Interviewer: How does a binder fit a helical surface where leucines and alanines lie among polar threonines and charged arginines and lysines? That is the problem posed by this site on a DUF1844 domain-containing protein from Deinococcus.

The target is: MPHPEFVGLVNTLQATAEAALGDLNAATASAARDGLLDQSRARQTAERSLKLLTMLAEKTRGNLDFTEADLLTGAIGSLRARLDEQPAPPTELPMFGGPNSGN

The starting minibinder is: SPAREAFKREVKAQIKLAEELMREMAQAERDLLAFRSANPGAPGEVRAAVAERIRKARIFYSILKETRKDLKKLLALL

Here is the predicted structure of the unmutated complex.
């Protein structure tokens, strides 16, 4: 039987990361003012969640029921996939920057 | 142990990040409310977009508050 506080923690960490990478991310917004976080901030937020979820998986190895393990593995996989996607084109570019430097 | 201390350190770092983001969302809400007040004649489309961003800032603040609470509970167990 899944522990409610464990499920809650996994869900809130994933929700934070997904919001940061999606609706709140300026790089994925339809206009610059639609995003509440720039791309760097959004990725940082999601990477921190993924890092903690991964460490949590290591700390709980062999001690989770099926539902807990499935939830955690799914959250990790989903965030890794999201972070491996190419960032949306930036809405503003530095005058002297190229694609690598212009984030 | 080094592994336990690394995990504890990461939990603390995530609490700090959540608090930083909460402040950013609160500031964003304040800025959006000020924009709305300064632009009472804005077209309906603009007014709706501003309202949606205020809603998003408030929702994300609430998510971050819950995450911070959960992480503080976790930290107390370490």
């Amino acid at each position: 039987m899944p522990h409610p506080e464990f499920v809650g923690l996994v869900n809130t960490l994933q929700a934070t990361a997904e919001a940061a990478l999606g609706d709140l991310n300026a790089a994925t917004a339809s206009a610059a003012r639609d995003g509440l976080l720039d791309q760097s901030r959004a990725r940082q937020t999601a990477e921190r969640s993924l890092k903690l979820l991964t460490m949590l998986a290591e700390k709980t190895r062999g001690n989770l029921d099926f539902t807990e393990a499935d939830l955690l593995t799914g959250a990790i996989g989903s965030l890794r996939a999201r972070l491996d996607e190419q960032p949306a084109p930036p809405t503003e570019l530095p005058m002297f920057g190229g694609p690598n430097s212009g984030n | 142990s080094p592994a336990r201390e690394a995990f504890k350190r990461e939990v603390k770092a995530q609490i700090k990040l959540a608090e930083e983001l909460m402040r950013e969302m609160a500031q964003a809400e304040r800025d959006l409310l000020a924009f709305r007040s300064a632009n009472p004649g804005a077209p309906g489309e603009v007014r709706a977009a501003v309202a949606e961003r205020i809603r998003k800032a408030r929702i994300f603040y609430s998510i971050l508050k819950e995450t911070r609470k959960d992480l503080k509970k976790l930290l107390a167990l370490l």

Designer: It has to cover the greasy parts while leaving polar groups a partner or access to water, and this design lays two helices across them. Every structure and change in binding discussed here is computed, not measured.

Interviewer: Each mutant is made from the best design so far, the incumbent, and compared with it. In the binder's second helix, Phe60 rests against the target's Thr16, Ala19 and Leu37. What does F60E do?

Designer: It gives a large predicted loss, so the starting design stays. The mutant has no reliable modelled pose from which to read contacts. Probably this mostly nonpolar patch suits a ring and cannot repay the cost of stripping water from a carboxylate.

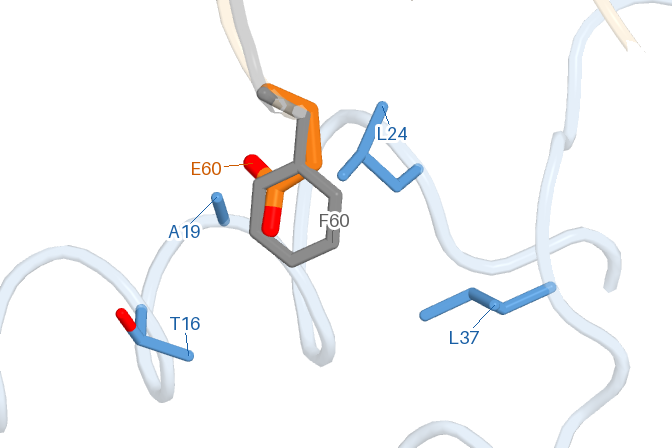
F60E laid onto the earlier design's pose, with the old side chain gray, the new one orange, and target Thr16, Ala19, Leu24 and Leu37 blue. These views use one predicted model apiece and draw its polar contacts as dashes; the text follows the consensus of the predictions, so the two can differ.

Interviewer: Gln14, in the binder's first helix, touches target Arg48 and Leu52 and hydrogen-bonds to the Arg48 backbone. What about Q14N?

Designer: The modelled interaction gets stronger, and this mutant becomes the incumbent. Asn14, a methylene shorter, keeps the packing without the hydrogen bond. Elsewhere, binder Lys56 and Phe60 reach target Leu36, and binder Leu71 meets target Leu13. The helices may settle differently, though the contacts at position 14 alone don't explain the gain.

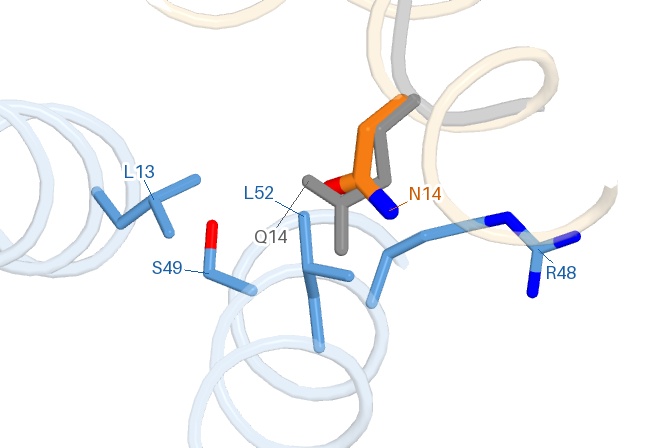
Q14N with target Leu13, Arg48, Ser49 and Leu52.

Interviewer: On the second helix, binder Asp70 hydrogen-bonds to target Thr12. How does D70Y fare?

Designer: It is expected to enhance affinity, so the incumbent now carries Q14N+D70Y. Tyr70 lies across target Glu5, Gly8, Leu9 and Thr12. Glycine leaves an opening on a helix surface, and covering it with a ring plausibly outweighs the lost hydrogen bond. Some contacts go elsewhere too: binder Arg53 releases the backbone of target Asp34, and binder Lys56 and Phe60 leave target Leu36.

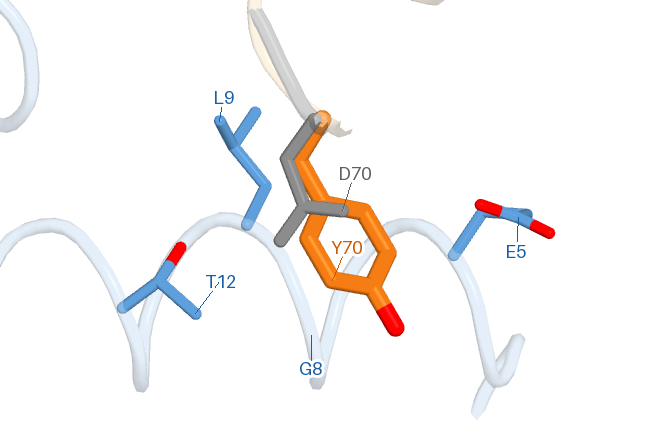
D70Y, with the old binder laid onto the new pose, beside target Glu5, Gly8, Leu9 and Thr12.

Interviewer: Pro43 sits in the binder's loop, against target Phe96. What happens with P43F?

Designer: Predicted binding is about the same, and the mutation is not kept. The phenylalanine finds no lasting contact with the target. Both positions are in loops, which may be too mobile to hold the rings together.

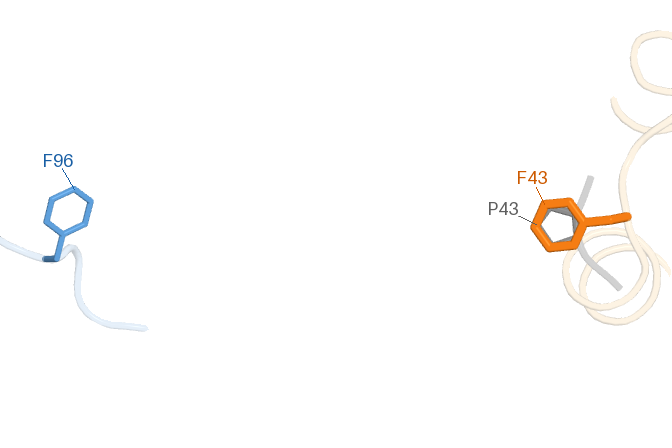
P43F with target Phe96.

Interviewer: Asp31, in the binder's first helix, has no stable target contact. And D31P?

Designer: The modelled interaction hardly changes, so Asp31 stays. Pro31 has no steady partner either, although binder Arg53 regains its hydrogen bond to the target's Asp34 backbone. Proline usually disturbs a helix, and the contacts don't say why it is tolerated here.

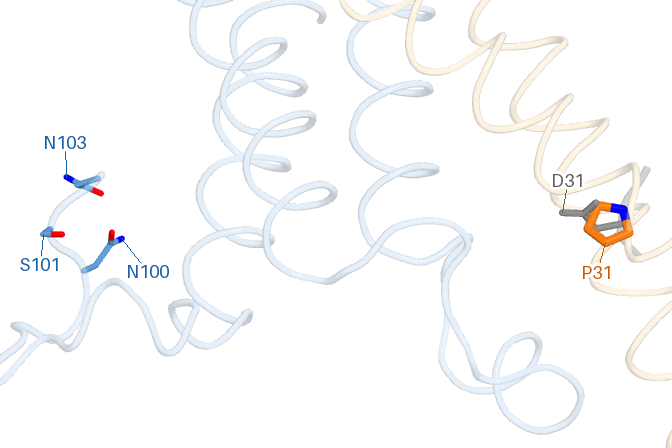
D31P with target Asn100, Ser101 and Asn103.

Interviewer: Binder Glu66, on the second helix, leans on target Thr12. What does reversing its charge with E66K do?

Designer: There is no clear predicted gain or loss, and the incumbent stands. Lys66 also touches Thr12, while binder Thr67 stops packing there. The contact probably depends little on the charged tip.

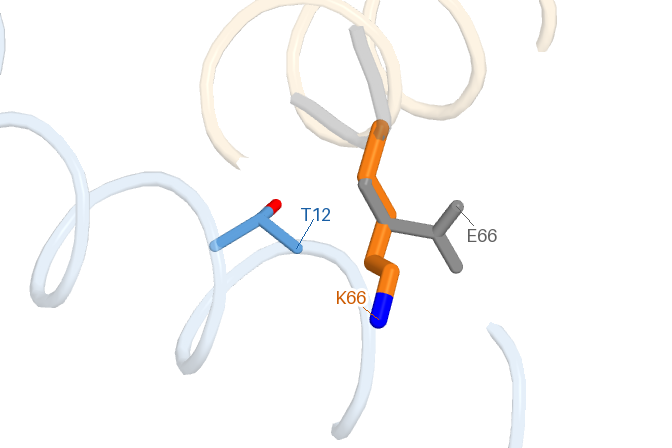
E66K with target Thr12.

Interviewer: Glu24, on the binder's first helix, forms a salt bridge with target Arg41. What about E24K?

Designer: Expected affinity stays level, and the mutation is set aside. The bridge is gone, and Lys24 only grazes target Leu37 and Arg41. Perhaps this pairing is worth little because water competes for it, or because binder Glu20 can also pair with Arg41.

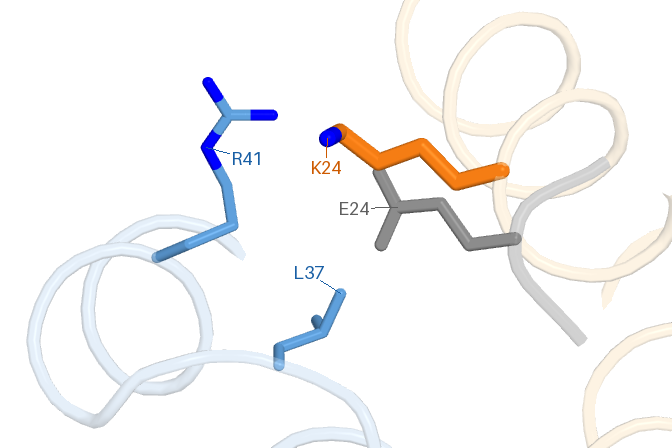
E24K with target Leu37 and Arg41.

Interviewer: Back at binder Glu66, against target Thr12, how does E66I compare?

Designer: It makes no real difference to predicted binding and is not adopted. Ile66 scarcely reaches Thr12. Binder Thr67 gains hydrogen bonding to that threonine, while binder Leu71 loses target Leu9, so small shifts may offset each other.

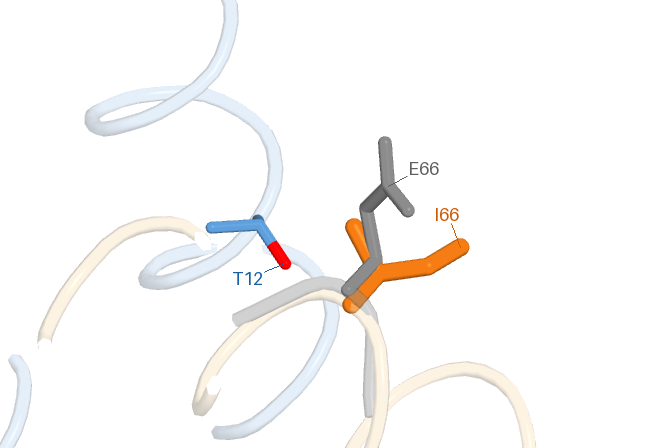
E66I with target Thr12.

Interviewer: And E66L, replacing the same glutamate beside target Thr12?

Designer: The modelled interaction holds steady, and Glu66 remains. Leu66 keeps the Thr12 contact. With acidic, basic and nonpolar side chains faring alike, this looks like a peripheral position.

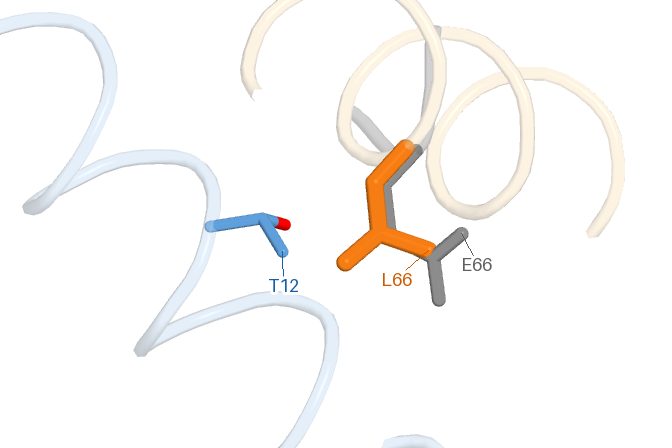
E66L with target Thr12.

Interviewer: Leu71, on the binder's second helix, sits against target Leu9. What comes of L71Y?

Designer: The modelled interaction gets much weaker, so Leu71 is retained. Tyr71 touches target Leu9, Leu13 and Leu52, a wider reach that doesn't itself explain the loss. The ring may crowd the helices, or its hydroxyl may be buried among leucines without a partner.

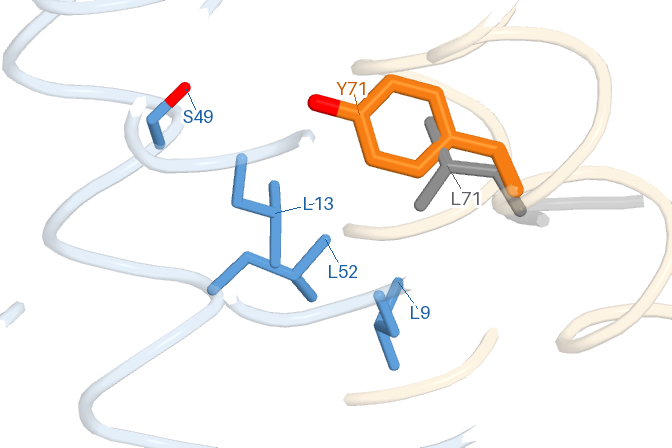
L71Y with target Leu9, Leu13, Ser49 and Leu52.

Interviewer: Binder Phe35, late in the first helix, has no persistent target partner. What does F35R do?

Designer: Predicted affinity is essentially unchanged, as is the incumbent. Arg35 also stays unengaged, which probably explains the indifference, though binder Lys56 picks up target Leu36.

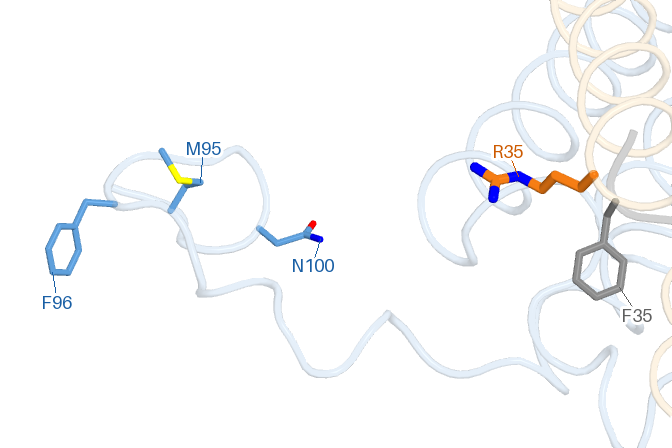
F35R with target Met95, Phe96 and Asn100.

Interviewer: Glu10, in the binder's first helix, forms salt bridges with target Arg48 and Lys51 and lies along Lys51, Leu52 and Met55. How about E10R?

Designer: That is expected to reduce affinity, and it is dropped. Arg10 keeps the packing but loses the bridges and puts a positive charge near Lys51, the likely cause. Binder Ile59 gains target Leu24, while binder Asn14 and Leu71 lose target Arg48 and Leu9, respectively.

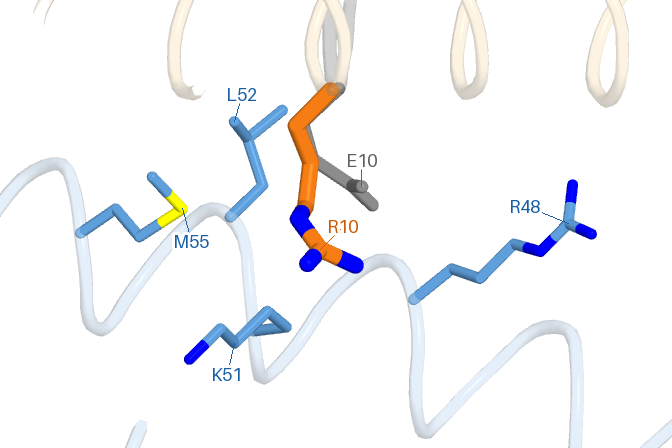
E10R with target Arg48, Lys51, Leu52 and Met55.

Interviewer: The incumbent's Asn14 touches target Arg48 and Leu52. What happens with N14Y?

Designer: The prediction is roughly a tie, so Asn14 stays. Tyr14 spreads over target Leu13, Thr16, Arg48, Ser49 and Leu52 and hydrogen-bonds to Ser49, while binder Leu71 adds target Leu13. There seems to be room for a ring, but the contacts don't reveal why filling it brings no benefit.

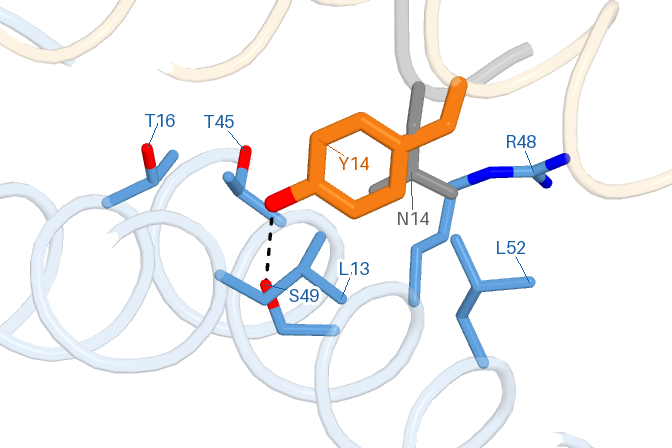
N14Y with target Leu13, Thr16, Thr45, Arg48, Ser49 and Leu52.

Interviewer: Ile63, on the binder's second helix, covers target Ala15 and Thr16. And I63L?

Designer: Computed binding is much as before, and the mutant is passed over. Leu63 covers the same residues, suggesting that either branching pattern fits. Elsewhere, binder Phe35 meets target Phe96, and binder Thr67 loses its packing against target Thr12.

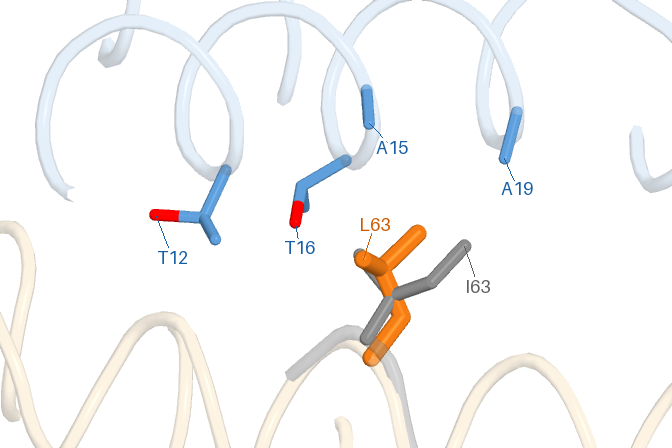
I63L with target Thr12, Ala15, Thr16 and Ala19.

Interviewer: Binder Leu17, in the first helix, lies against target Thr45 and Arg48. How does L17H fare?

Designer: No appreciable change in affinity is expected, so the leucine stays. His17 keeps those neighbours and adds a hydrogen bond to Thr45, which may only just repay the cost of taking a polar ring out of water.

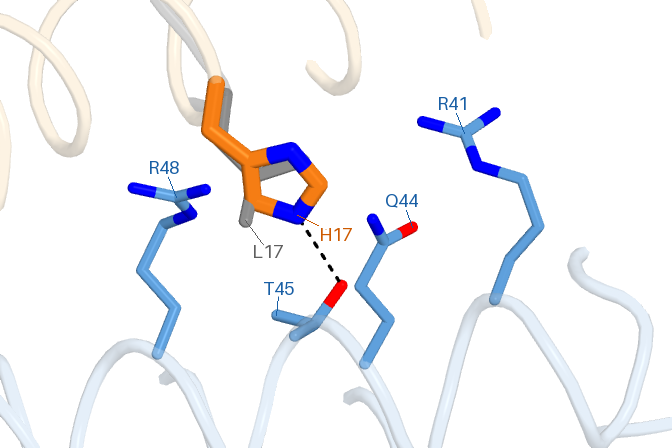
L17H with target Arg41, Gln44, Thr45 and Arg48.

Interviewer: What about N14F, where the binder's asparagine meets target Arg48 and Leu52?

Designer: The modelled interaction is about as strong as the incumbent's, which keeps its place. Phe14 reaches the same target residues as tyrosine, without the hydrogen bond. Binder Leu71 gains target Leu13 and Leu52, while binder Leu21 loses target Thr45. Since both rings match asparagine, small size alone is unlikely to explain its advantage over glutamine.

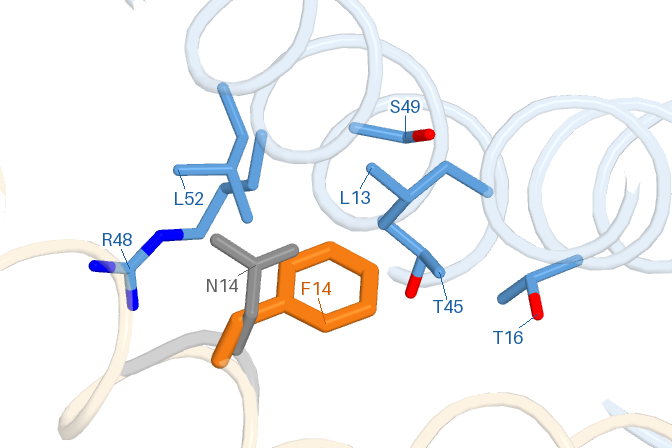
N14F with target Leu13, Thr16, Thr45, Arg48, Ser49 and Leu52.

Interviewer: Binder Glu10 pairs with target Arg48 and Lys51 and also touches Leu52 and Met55. What does E10W do?

Designer: It brings a large predicted loss and is not kept. Trp10 rests on Lys51 and Met55, with neither the salt bridges nor the Leu52 contact. Binder Asn14 and Thr67 lose packing against target Arg48 and Thr12, although binder Arg53 and Lys56 reach the target's Asp34 backbone and Ala31. Together with E10R, this suggests that the negative charge matters, and a rigid ring may add a poor fit.

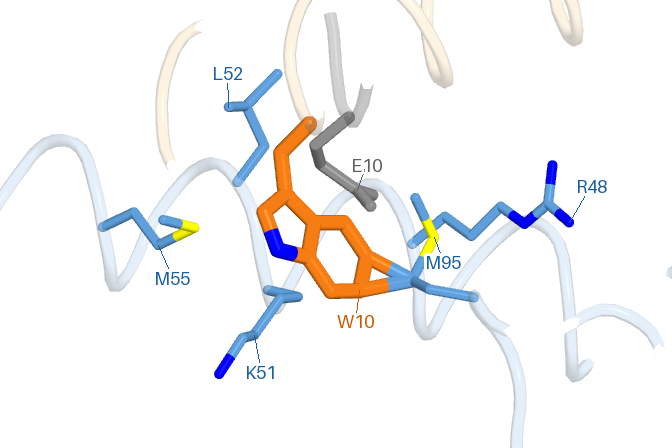
E10W with target Arg48, Lys51, Leu52, Met55 and Met95.

Interviewer: Which design comes out best overall?

Designer: Q14N+D70Y, with a large predicted gain over the start and a confidently modelled interface.

Its sequence is: SPAREAFKREVKANIKLAEELMREMAQAERDLLAFRSANPGAPGEVRAAVAERIRKARIFYSILKETRKYLKKLLALL

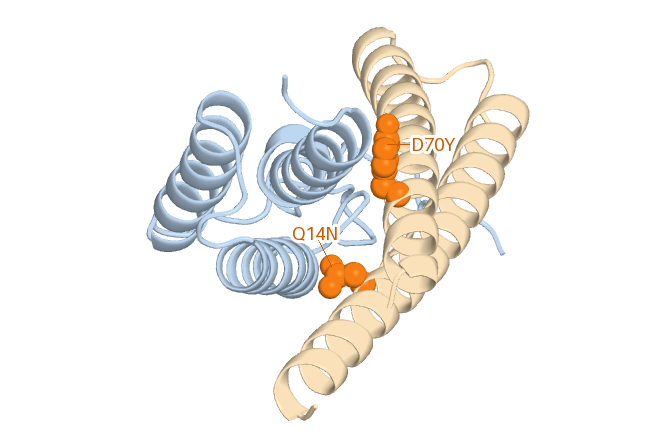
The whole final complex, with the target pale blue, the binder pale orange, and the Q14N+D70Y side chains as orange spheres.

Interviewer: So what does this target want from a binder?

Designer: On the binder's first helix, the predictions favor glutamate at position 10, facing target Arg48 and Lys51. At 14 they prefer asparagine to glutamine, with tyrosine and phenylalanine doing about as well as asparagine. On the second helix, they favor phenylalanine at 60 against the patch around target Ala19, tyrosine at 70 over target Gly8 and Leu9, and leucine at 71 beside target Leu9. Binder Phe7, Glu20 and Thr67 supply further packing, charge pairing and hydrogen bonding, but no mutant tests them.

Binder positions 17, 24, 31, 35, 43, 63 and 66 tolerate the replacements tried, and extra contacts alone don't ensure a predicted gain. The things to avoid, by these predictions, are a carboxylate at 60, a bulky polar ring at 71, and a positive charge or large aromatic in place of the glutamate at 10.